The target is a DUF2288 domain-containing protein from Gammaproteobacteria: MQDEHPDVRQPDLLRSKLALETALIGWRELEIHHARGCVVQVSTALDLAEVGLQLTQDNRTQFQQWLDSGAVGTVADEDAQAWHQKNTELWALVVAPWVLVQQVQKQNSPTNTRLQ

The starting binder is a nanobody: EVQLVESGGGVVQPGGSLRLSCAASGFTSRIFFMYWYRQAAGIERELIARIGHFGNTDYVDSVKGRFTISRDNSENTMYLQMNSLRAEDTGLYYCAADIFIPGGNRIPPYWGQGTLVTVSS

Predicted starting complex, target first:
Amino acid sequence: MQDEHPDVRQPDLLRSKLALETALIGWRELEIHHARGCVVQVSTALDLAEVGLQLTQDNRTQFQQWLDSGAVGTVADEDAQAWHQKNTELWALVVAPWVLVQQVQKQNSPTNTRLQ
Amino acid sequence: EVQLVESGGGVVQPGGSLRLSCAASGFTSRIFFMYWYRQAAGIERELIARIGHFGNTDYVDSVKGRFTISRDNSENTMYLQMNSLRAEDTGLYYCAADIFIPGGNRIPPYWGQGTLVTVSS
Repeated sequence: MQDEHPDVRQPDLLRSKLALETALIGWRELEIHHARGCVVQVSTALDLAEVGLQLTQDNRTQFQQWLDSGAVGTVADEDAQAWHQKNTELWALVVAPWVLVQQVQKQNSPTNTRLQ
Repeated sequence: EVQLVESGGGVVQPGGSLRLSCAASGFTSRIFFMYWYRQAAGIERELIARIGHFGNTDYVDSVKGRFTISRDNSENTMYLQMNSLRAEDTGLYYCAADIFIPGGNRIPPYWGQGTLVTVSS
């Protein structure tokens, strides 16, 4: 049995590395990448690091399923305009030449302004 | 706004080899997958090989072991090394590319003009 073999510590190291490389970035810093067509928006229903992993694996089947469902796609112009105005912070993960972005999820509790 | 230009077609005897190239220009950072298709006279274009940005490849059975697709992202160029050519490989060979496009059976939106390969004795 391994006590220094890190199969638990290295089982899918690429996914773990991608999770650690995810950063919170304001949209205006990402706009140059958007203008070049390199920004990929990821639904809050997906794990951003998992999407990054599948992208590095050229997993066409999984990406096609995500594209077809709308879980992954380009950034719509109306979203880009709104994010520009507020310099909206997004989770960003670079899988060169692409930048995967995901909106920051608020707490899962129902929002009721009178109770907050 | 992606342009693709094929080259390397020609006349070759059965058993011979050719290497096709496809140079991409324009907004090449949008390209995710690149493809080789071929079209014989009177037949619809058929996909023969595809390659992803990170080098993952797929081939149809009729070319496996004989054809090798490769890609140089720094030169924005894709290649098809064709070995052990047969008469049935004769046709017009097209380069194609896509970006993040819905639909698993959709035809790629970007195409070259094709390069002719003739395998004859």

The target site pairs a hydrophobic patch, including V40, L55, F63, P97 and W98, with a polar edge around Q57, D58 and R60. The binder meets the patch with F32 in CDR1, F54 in CDR2 and F100 in CDR3, while CDR2 makes backbone hydrogen bonds with target D58. Numbering is sequential along each chain, not by an antibody scheme. All structures and binding effects here are predictions from computed models, not measurements.

## Step 1: H53 and F100

Problem: What happens with H53→Y + F100→W, which enlarges rings in CDR2 and CDR3?

Solution: The variant ranks far lower than the start. Binder H53 ordinarily rests on target P97 and W98, and F100 on the hydrophobic patch. With both mutations, no reliable binding pose emerges. Crowding is plausible, but either ring could be responsible.

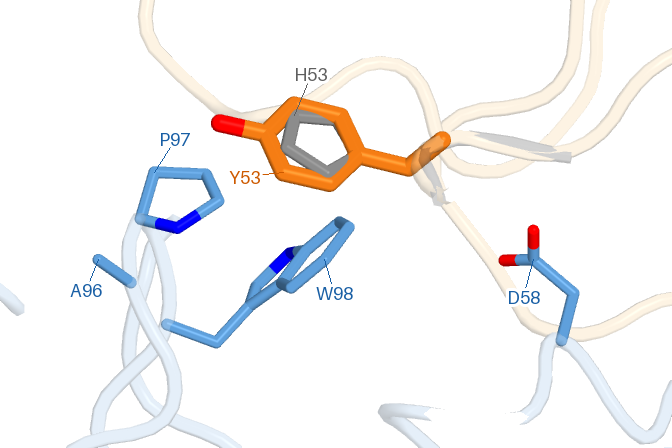
H53→Y is overlaid on the earlier pose, with the old side chain gray, the new one orange and target D58, P97 and W98 blue. Each close-up shows one of several predicted models, with close polar atoms joined by dashes; the text goes by what most predictions agree on, which may be fewer bonds.

## Step 2: S29

Problem: How does S29→W in CDR1 fare?

Solution: It is far inferior by the score. The serine only grazes target R36, C38 and P97, and the tryptophan variant cannot be placed with confidence. A light contact may not mean there is room for a large ring.

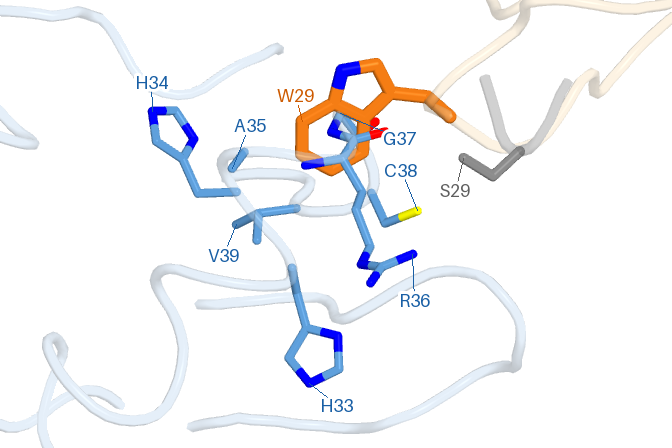
S29→W is laid onto the earlier pose near target R36, G37 and C38.

## Step 3: F32 and F100

Problem: What follows when F32→I + F100→V trades two rings for branched side chains?

Solution: The design ranks much lower. Both phenylalanines lie against target L55, F63 and W98, and without them the pose is uncertain. The replacements are still hydrophobic, so size or shape probably matters at one or both positions.

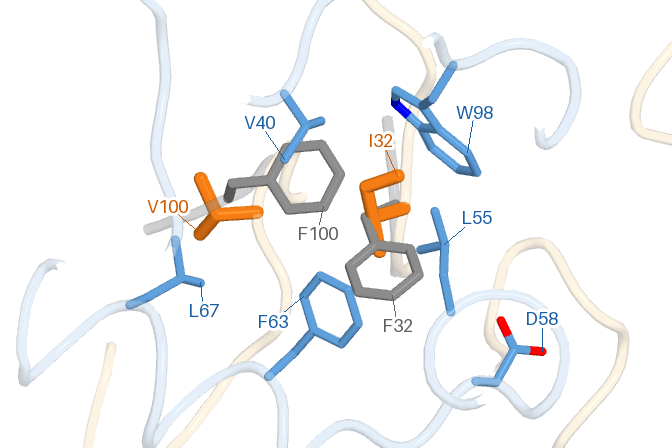
F32→I + F100→V appears on the earlier pose with target V40, L55, F63 and W98.

## Step 4: F33 and H53

Problem: Where does F33→L + H53→Y, spanning CDR1 and CDR2, rank?

Solution: Far lower than the start. Binder F33 lies against target D58 and R60, and an aromatic face generally suits arginine. The variant has no dependable pose, but H53→Y also appears in step 1, so leucine cannot be singled out.

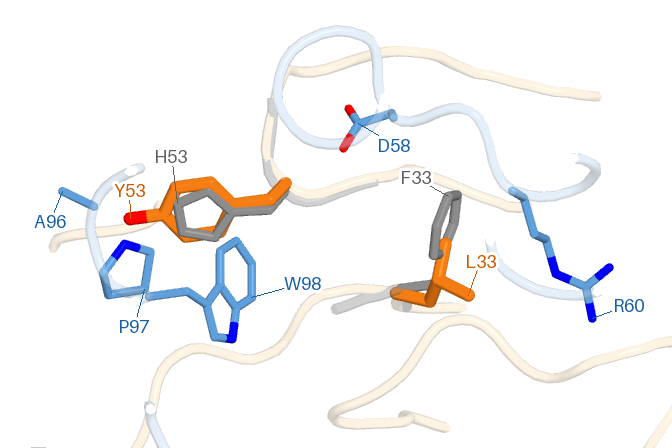
F33→L + H53→Y is set on the earlier pose beside target D58, R60, P97 and W98.

## Step 5: F32 and H53

Problem: F32→Y + H53→L adds a hydroxyl in CDR1 and removes a ring in CDR2. What results?

Solution: By the score, the pair is far inferior. Both original residues touch target W98, but the variant's placement is too uncertain to show new contacts or separate the two effects.

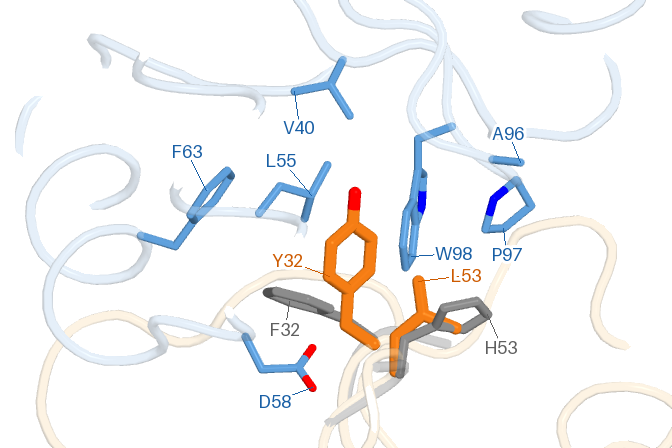
F32→Y + H53→L is overlaid on the earlier pose near target L55, D58, P97 and W98.

## Step 6: S29 and G55

Problem: What comes of S29→T + G55→D, in CDR1 and CDR2?

Solution: It ranks much lower. Binder G55 makes a backbone hydrogen bond with target D58, whereas aspartate hardly touches that residue, perhaps because the two acids repel. T29 finds no stable contact, the pose shifts, and binder Y35 loses its hydrogen bond to target R60.

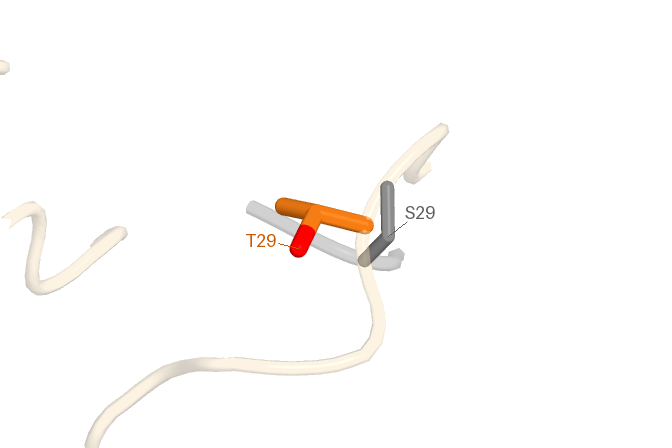
S29→T is shown with the old binder on the new pose and no target residue close enough to draw.

## Step 7: N56

Problem: What does removing a CDR2 side chain with N56→G do?

Solution: The variant ranks lower, leaving the start as the current lead. Glycine keeps the backbone hydrogen bond with target D58 but loses asparagine's packing there, suggesting that the side chain itself contributes.

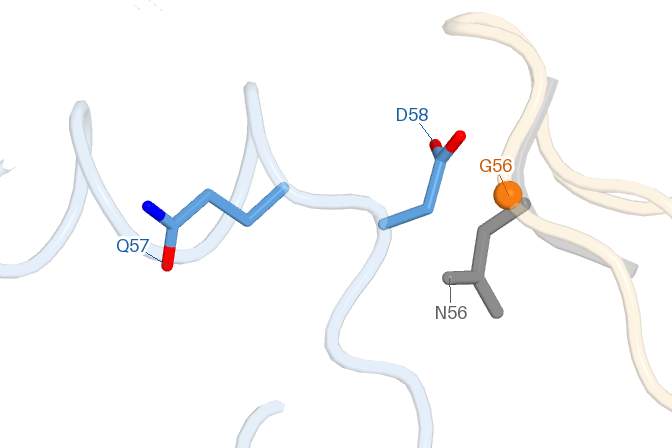
N56→G is shown beside target Q57 and D58.

## Step 8: R30

Problem: How does R30→I, which removes a charge from CDR1, compare?

Solution: It ranks higher and becomes the current lead. Arginine rests on target G37, while isoleucine reaches target C38, P97 and W98. A compact hydrophobic group seems to suit these nonpolar neighbours, even though binder F100 loses contact with target L55.

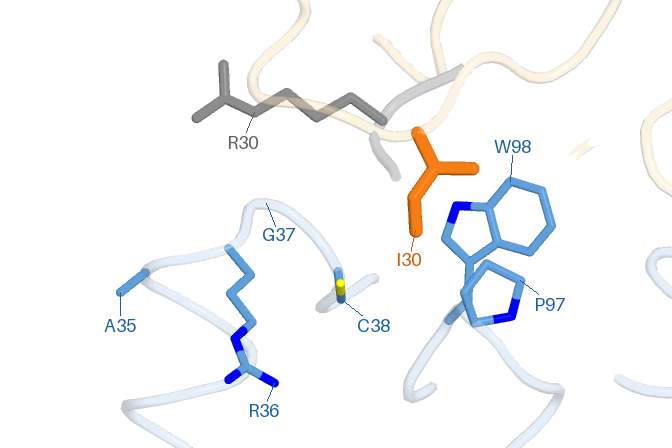
R30→I appears with target G37, C38, P97 and W98.

## Step 9: F32 and P102

Problem: With I30 in place, what does F32→Y + P102→N, in CDR1 and CDR3, bring?

Solution: The pair is superior by the score, and both mutations carry forward. Y32 hydrogen-bonds to the backbone of target L55 and packs against target L55, D58 and W98, leaving target R60 and F63. Binder position 102 merely brushes target T74 in place of L67.

As the pose shifts, binder F100 trades target V40 for R60 and Q64, and binder D98 loses a salt bridge to target R60. The new hydrogen bond is a plausible source of the gain, although the mutations are not tested separately.

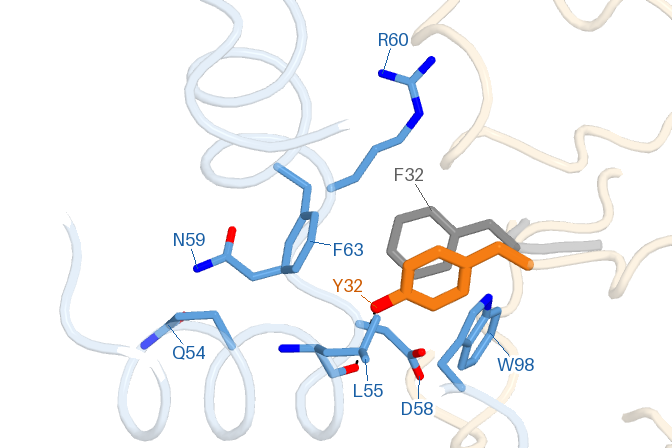
F32→Y is shown among target L55, D58, R60, F63 and W98.

## Step 10: Y32

Problem: What is the effect of Y32→L in CDR1?

Solution: It ranks far lower than the current lead. Leucine keeps only the contact with target W98, and the pose shifts, costing binder N56 hydrogen bonds to target Q57 and D58. Tyrosine's ring and hydroxyl may help hold the neighbouring loop in position.

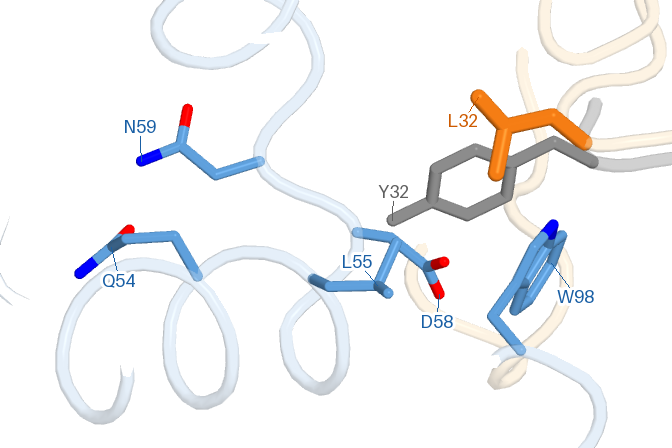
Y32→L appears beside target L55, D58 and W98.

## Step 11: Y32 and N56

Problem: How does Y32→F + N56→T fare, restoring the original CDR1 ring while changing CDR2?

Solution: It is inferior by the score. F32 still meets the hydrophobic patch but has no hydroxyl to bond with target L55. T56 keeps asparagine's hydrogen bonds while losing its packing against target Q57. Either loss could matter.

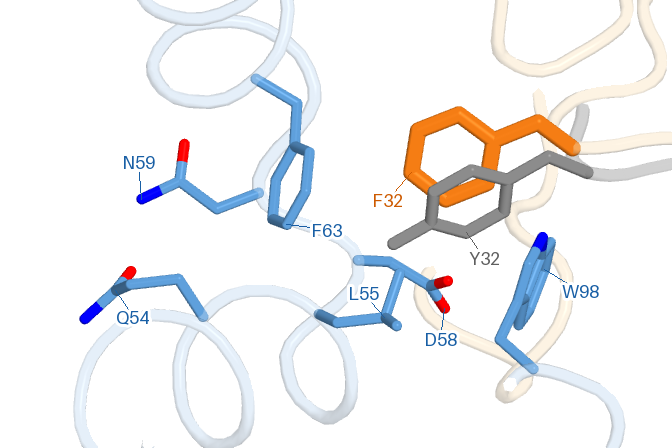
Y32→F is shown with target L55, F63 and W98.

## Step 12: I101

Problem: I101→R puts a positive charge in CDR3. Where does it rank?

Solution: Much lower than the current lead. Isoleucine nestles against target V40 and W98, whereas arginine only skims target Q64, L67 and D68 in a shifted pose. The likely cost is hydrophobic packing surrendered with no salt bridge in return.

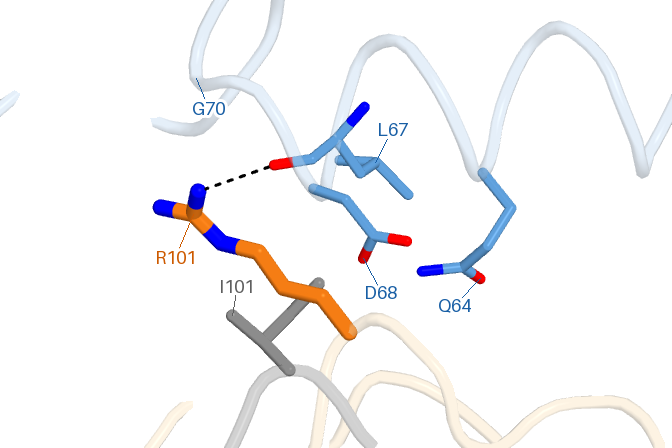
I101→R appears near target Q64, L67 and D68, with the old binder on the new pose.

## Step 13: F54

Problem: What does F54→R do in CDR2?

Solution: By the score, it is far inferior. Binder F54 sits among target L55, T56, D58, V95 and W98, and the arginine variant has no trustworthy pose. Despite the nearby acid, this largely nonpolar spot probably accommodates a charge poorly.

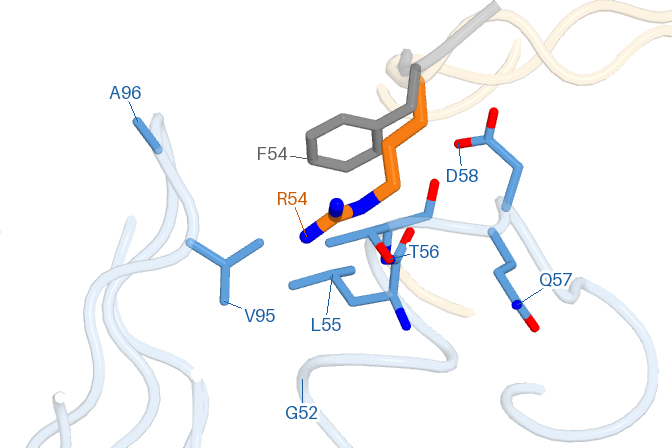
F54→R is laid onto the earlier pose beside target L55, T56, D58 and V95.

## Step 14: R50 and F100

Problem: What if R50→I + F100→R removes an arginine from CDR2 and adds one to CDR3?

Solution: The design ranks far lower. I50 removes a like-charge pairing with target R60 but makes no lasting contact. R100 meets target D58 in a different pose, abandoning phenylalanine's contacts with target R60, F63, Q64 and L67. Lost packing may outweigh any relief from repulsion.

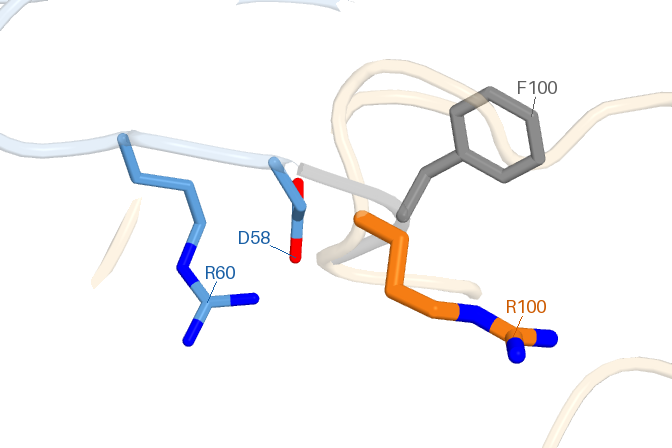
F100→R is shown near target D58 and R60, with the old binder on the new pose.

## Step 15: Y32 and N105

Problem: How does Y32→F + N105→S, in CDR1 and CDR3, compare?

Solution: This pair ranks much lower. The bond to target L55 disappears, and S105 only grazes target R60 and Q64, losing asparagine's backbone hydrogen bond with the former. The pose shifts, and binder N56 loses two hydrogen bonds. With step 11, this suggests the tyrosine hydroxyl matters, though neither step isolates it.

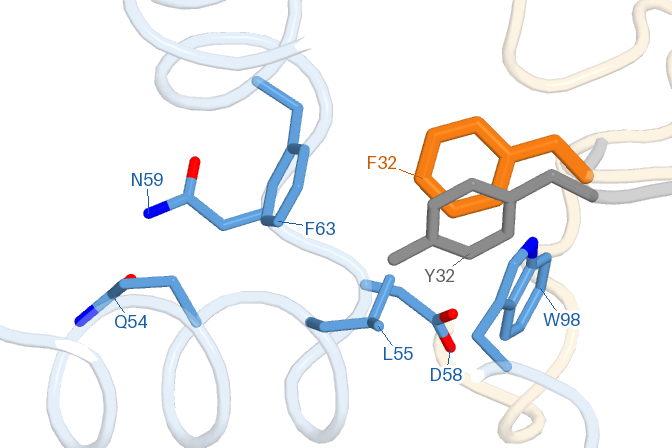
Y32→F appears among target L55, D58, F63 and W98.

## Step 16: H53 and I101

Problem: What follows from H53→Y + I101→V, larger in CDR2 and smaller in CDR3?

Solution: The variant is inferior by the score. Y53 preserves histidine's contacts with target D58, P97 and W98, so tyrosine can fit in this background. V101 leaves target V40 and W98 for T74, which makes the shorter side chain the likelier cause.

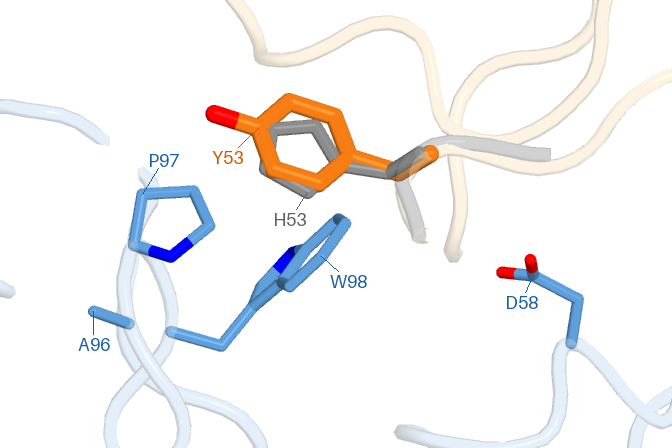
H53→Y is shown against target D58, P97 and W98.

## Step 17: Y35 and I101

Problem: Where does Y35→Q + I101→W, in CDR1 and CDR3, stand?

Solution: It ranks lower. Q35 loses tyrosine's hydrogen bond to target R60, and W101 settles on target T74 instead of V40 and W98. Binder D98 regains its salt bridge to target R60, apparently without making up the difference.

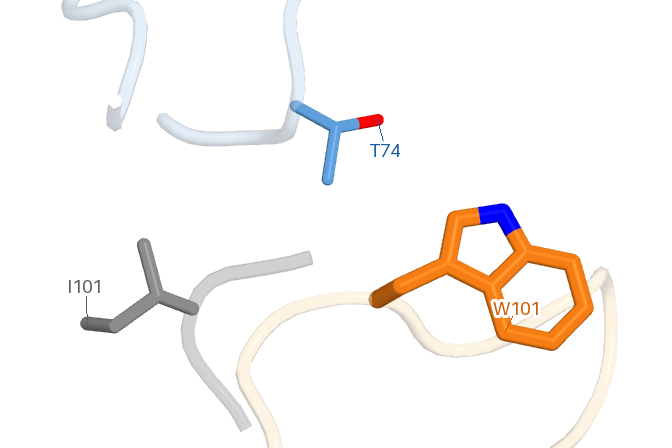
I101→W appears beside target T74, with the old binder on the new pose.

## Step 18: R106

Problem: What happens when R106→T removes a charge from CDR3?

Solution: The ranking is essentially unchanged, and the current lead keeps R106. Threonine gives up a salt bridge with target D68 and scarcely touches target R60, while binder N105 gains a backbone hydrogen bond with target Q64. That bond may compensate, or the bridge may contribute little.

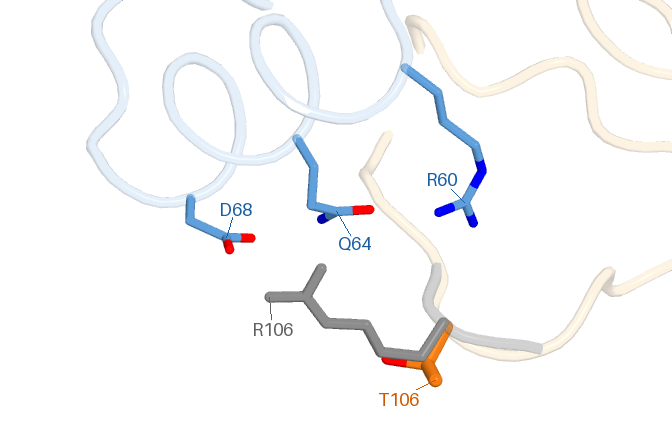
R106→T is shown with target R60, Q64 and D68.

## Step 19: Y32 and G52

Problem: How does Y32→I + G52→H, in CDR1 and CDR2, fare?

Solution: It is far inferior by the score, and no convincing pose emerges. Isoleucine cannot supply tyrosine's bond to target L55, and histidine adds bulk where glycine just brushes target D58. Either could unsettle the interface.

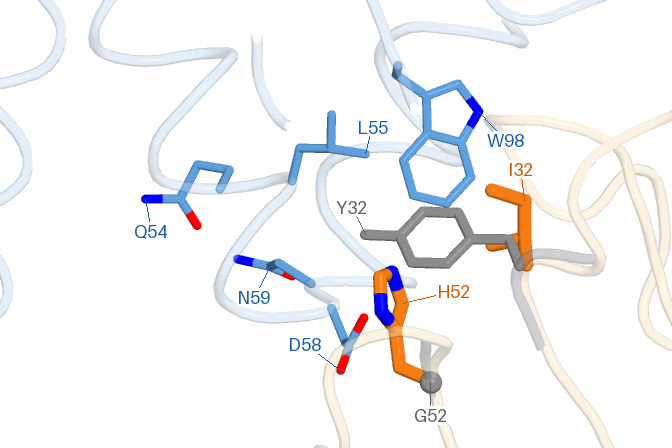
Y32→I + G52→H is overlaid on the earlier pose near target L55, D58 and W98.

## The resulting design

The best design carries R30→I + F32→Y + P102→N and ranks far higher than the start, with a confidently predicted interface: EVQLVESGGGVVQPGGSLRLSCAASGFTSIIYFMYWYRQAAGIERELIARIGHFGNTDYVDSVKGRFTISRDNSENTMYLQMNSLRAEDTGLYYCAADIFINGGNRIPPYWGQGTLVTVSS

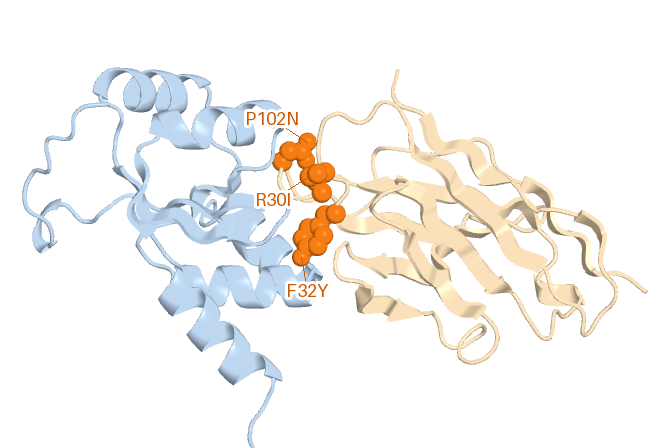
The final complex shows the target in pale blue and the binder in pale orange, with the mutated side chains as orange spheres.

What does this target want from a binder? The predictions favor hydrophobic side chains gathered around target W98: isoleucine at binder positions 30 and 101, phenylalanine at 54, and at 32 a tyrosine that also bonds to the backbone of target L55. Binder H53 adds a ring against target P97, and F100 covers the neighbouring helix.

At the polar edge, they favor keeping binder G55 and N56 for hydrogen bonds with target D58, and binder F33, Y35 and N105 around target R60, though of these only N56 is tested alone. The salt bridge from binder R106 appears dispensable. The predictions argue against arginine at binder positions 54 or 101, an aliphatic residue at 32 and tryptophan at 29, and, less certainly, against an acid at 55 or replacing F100.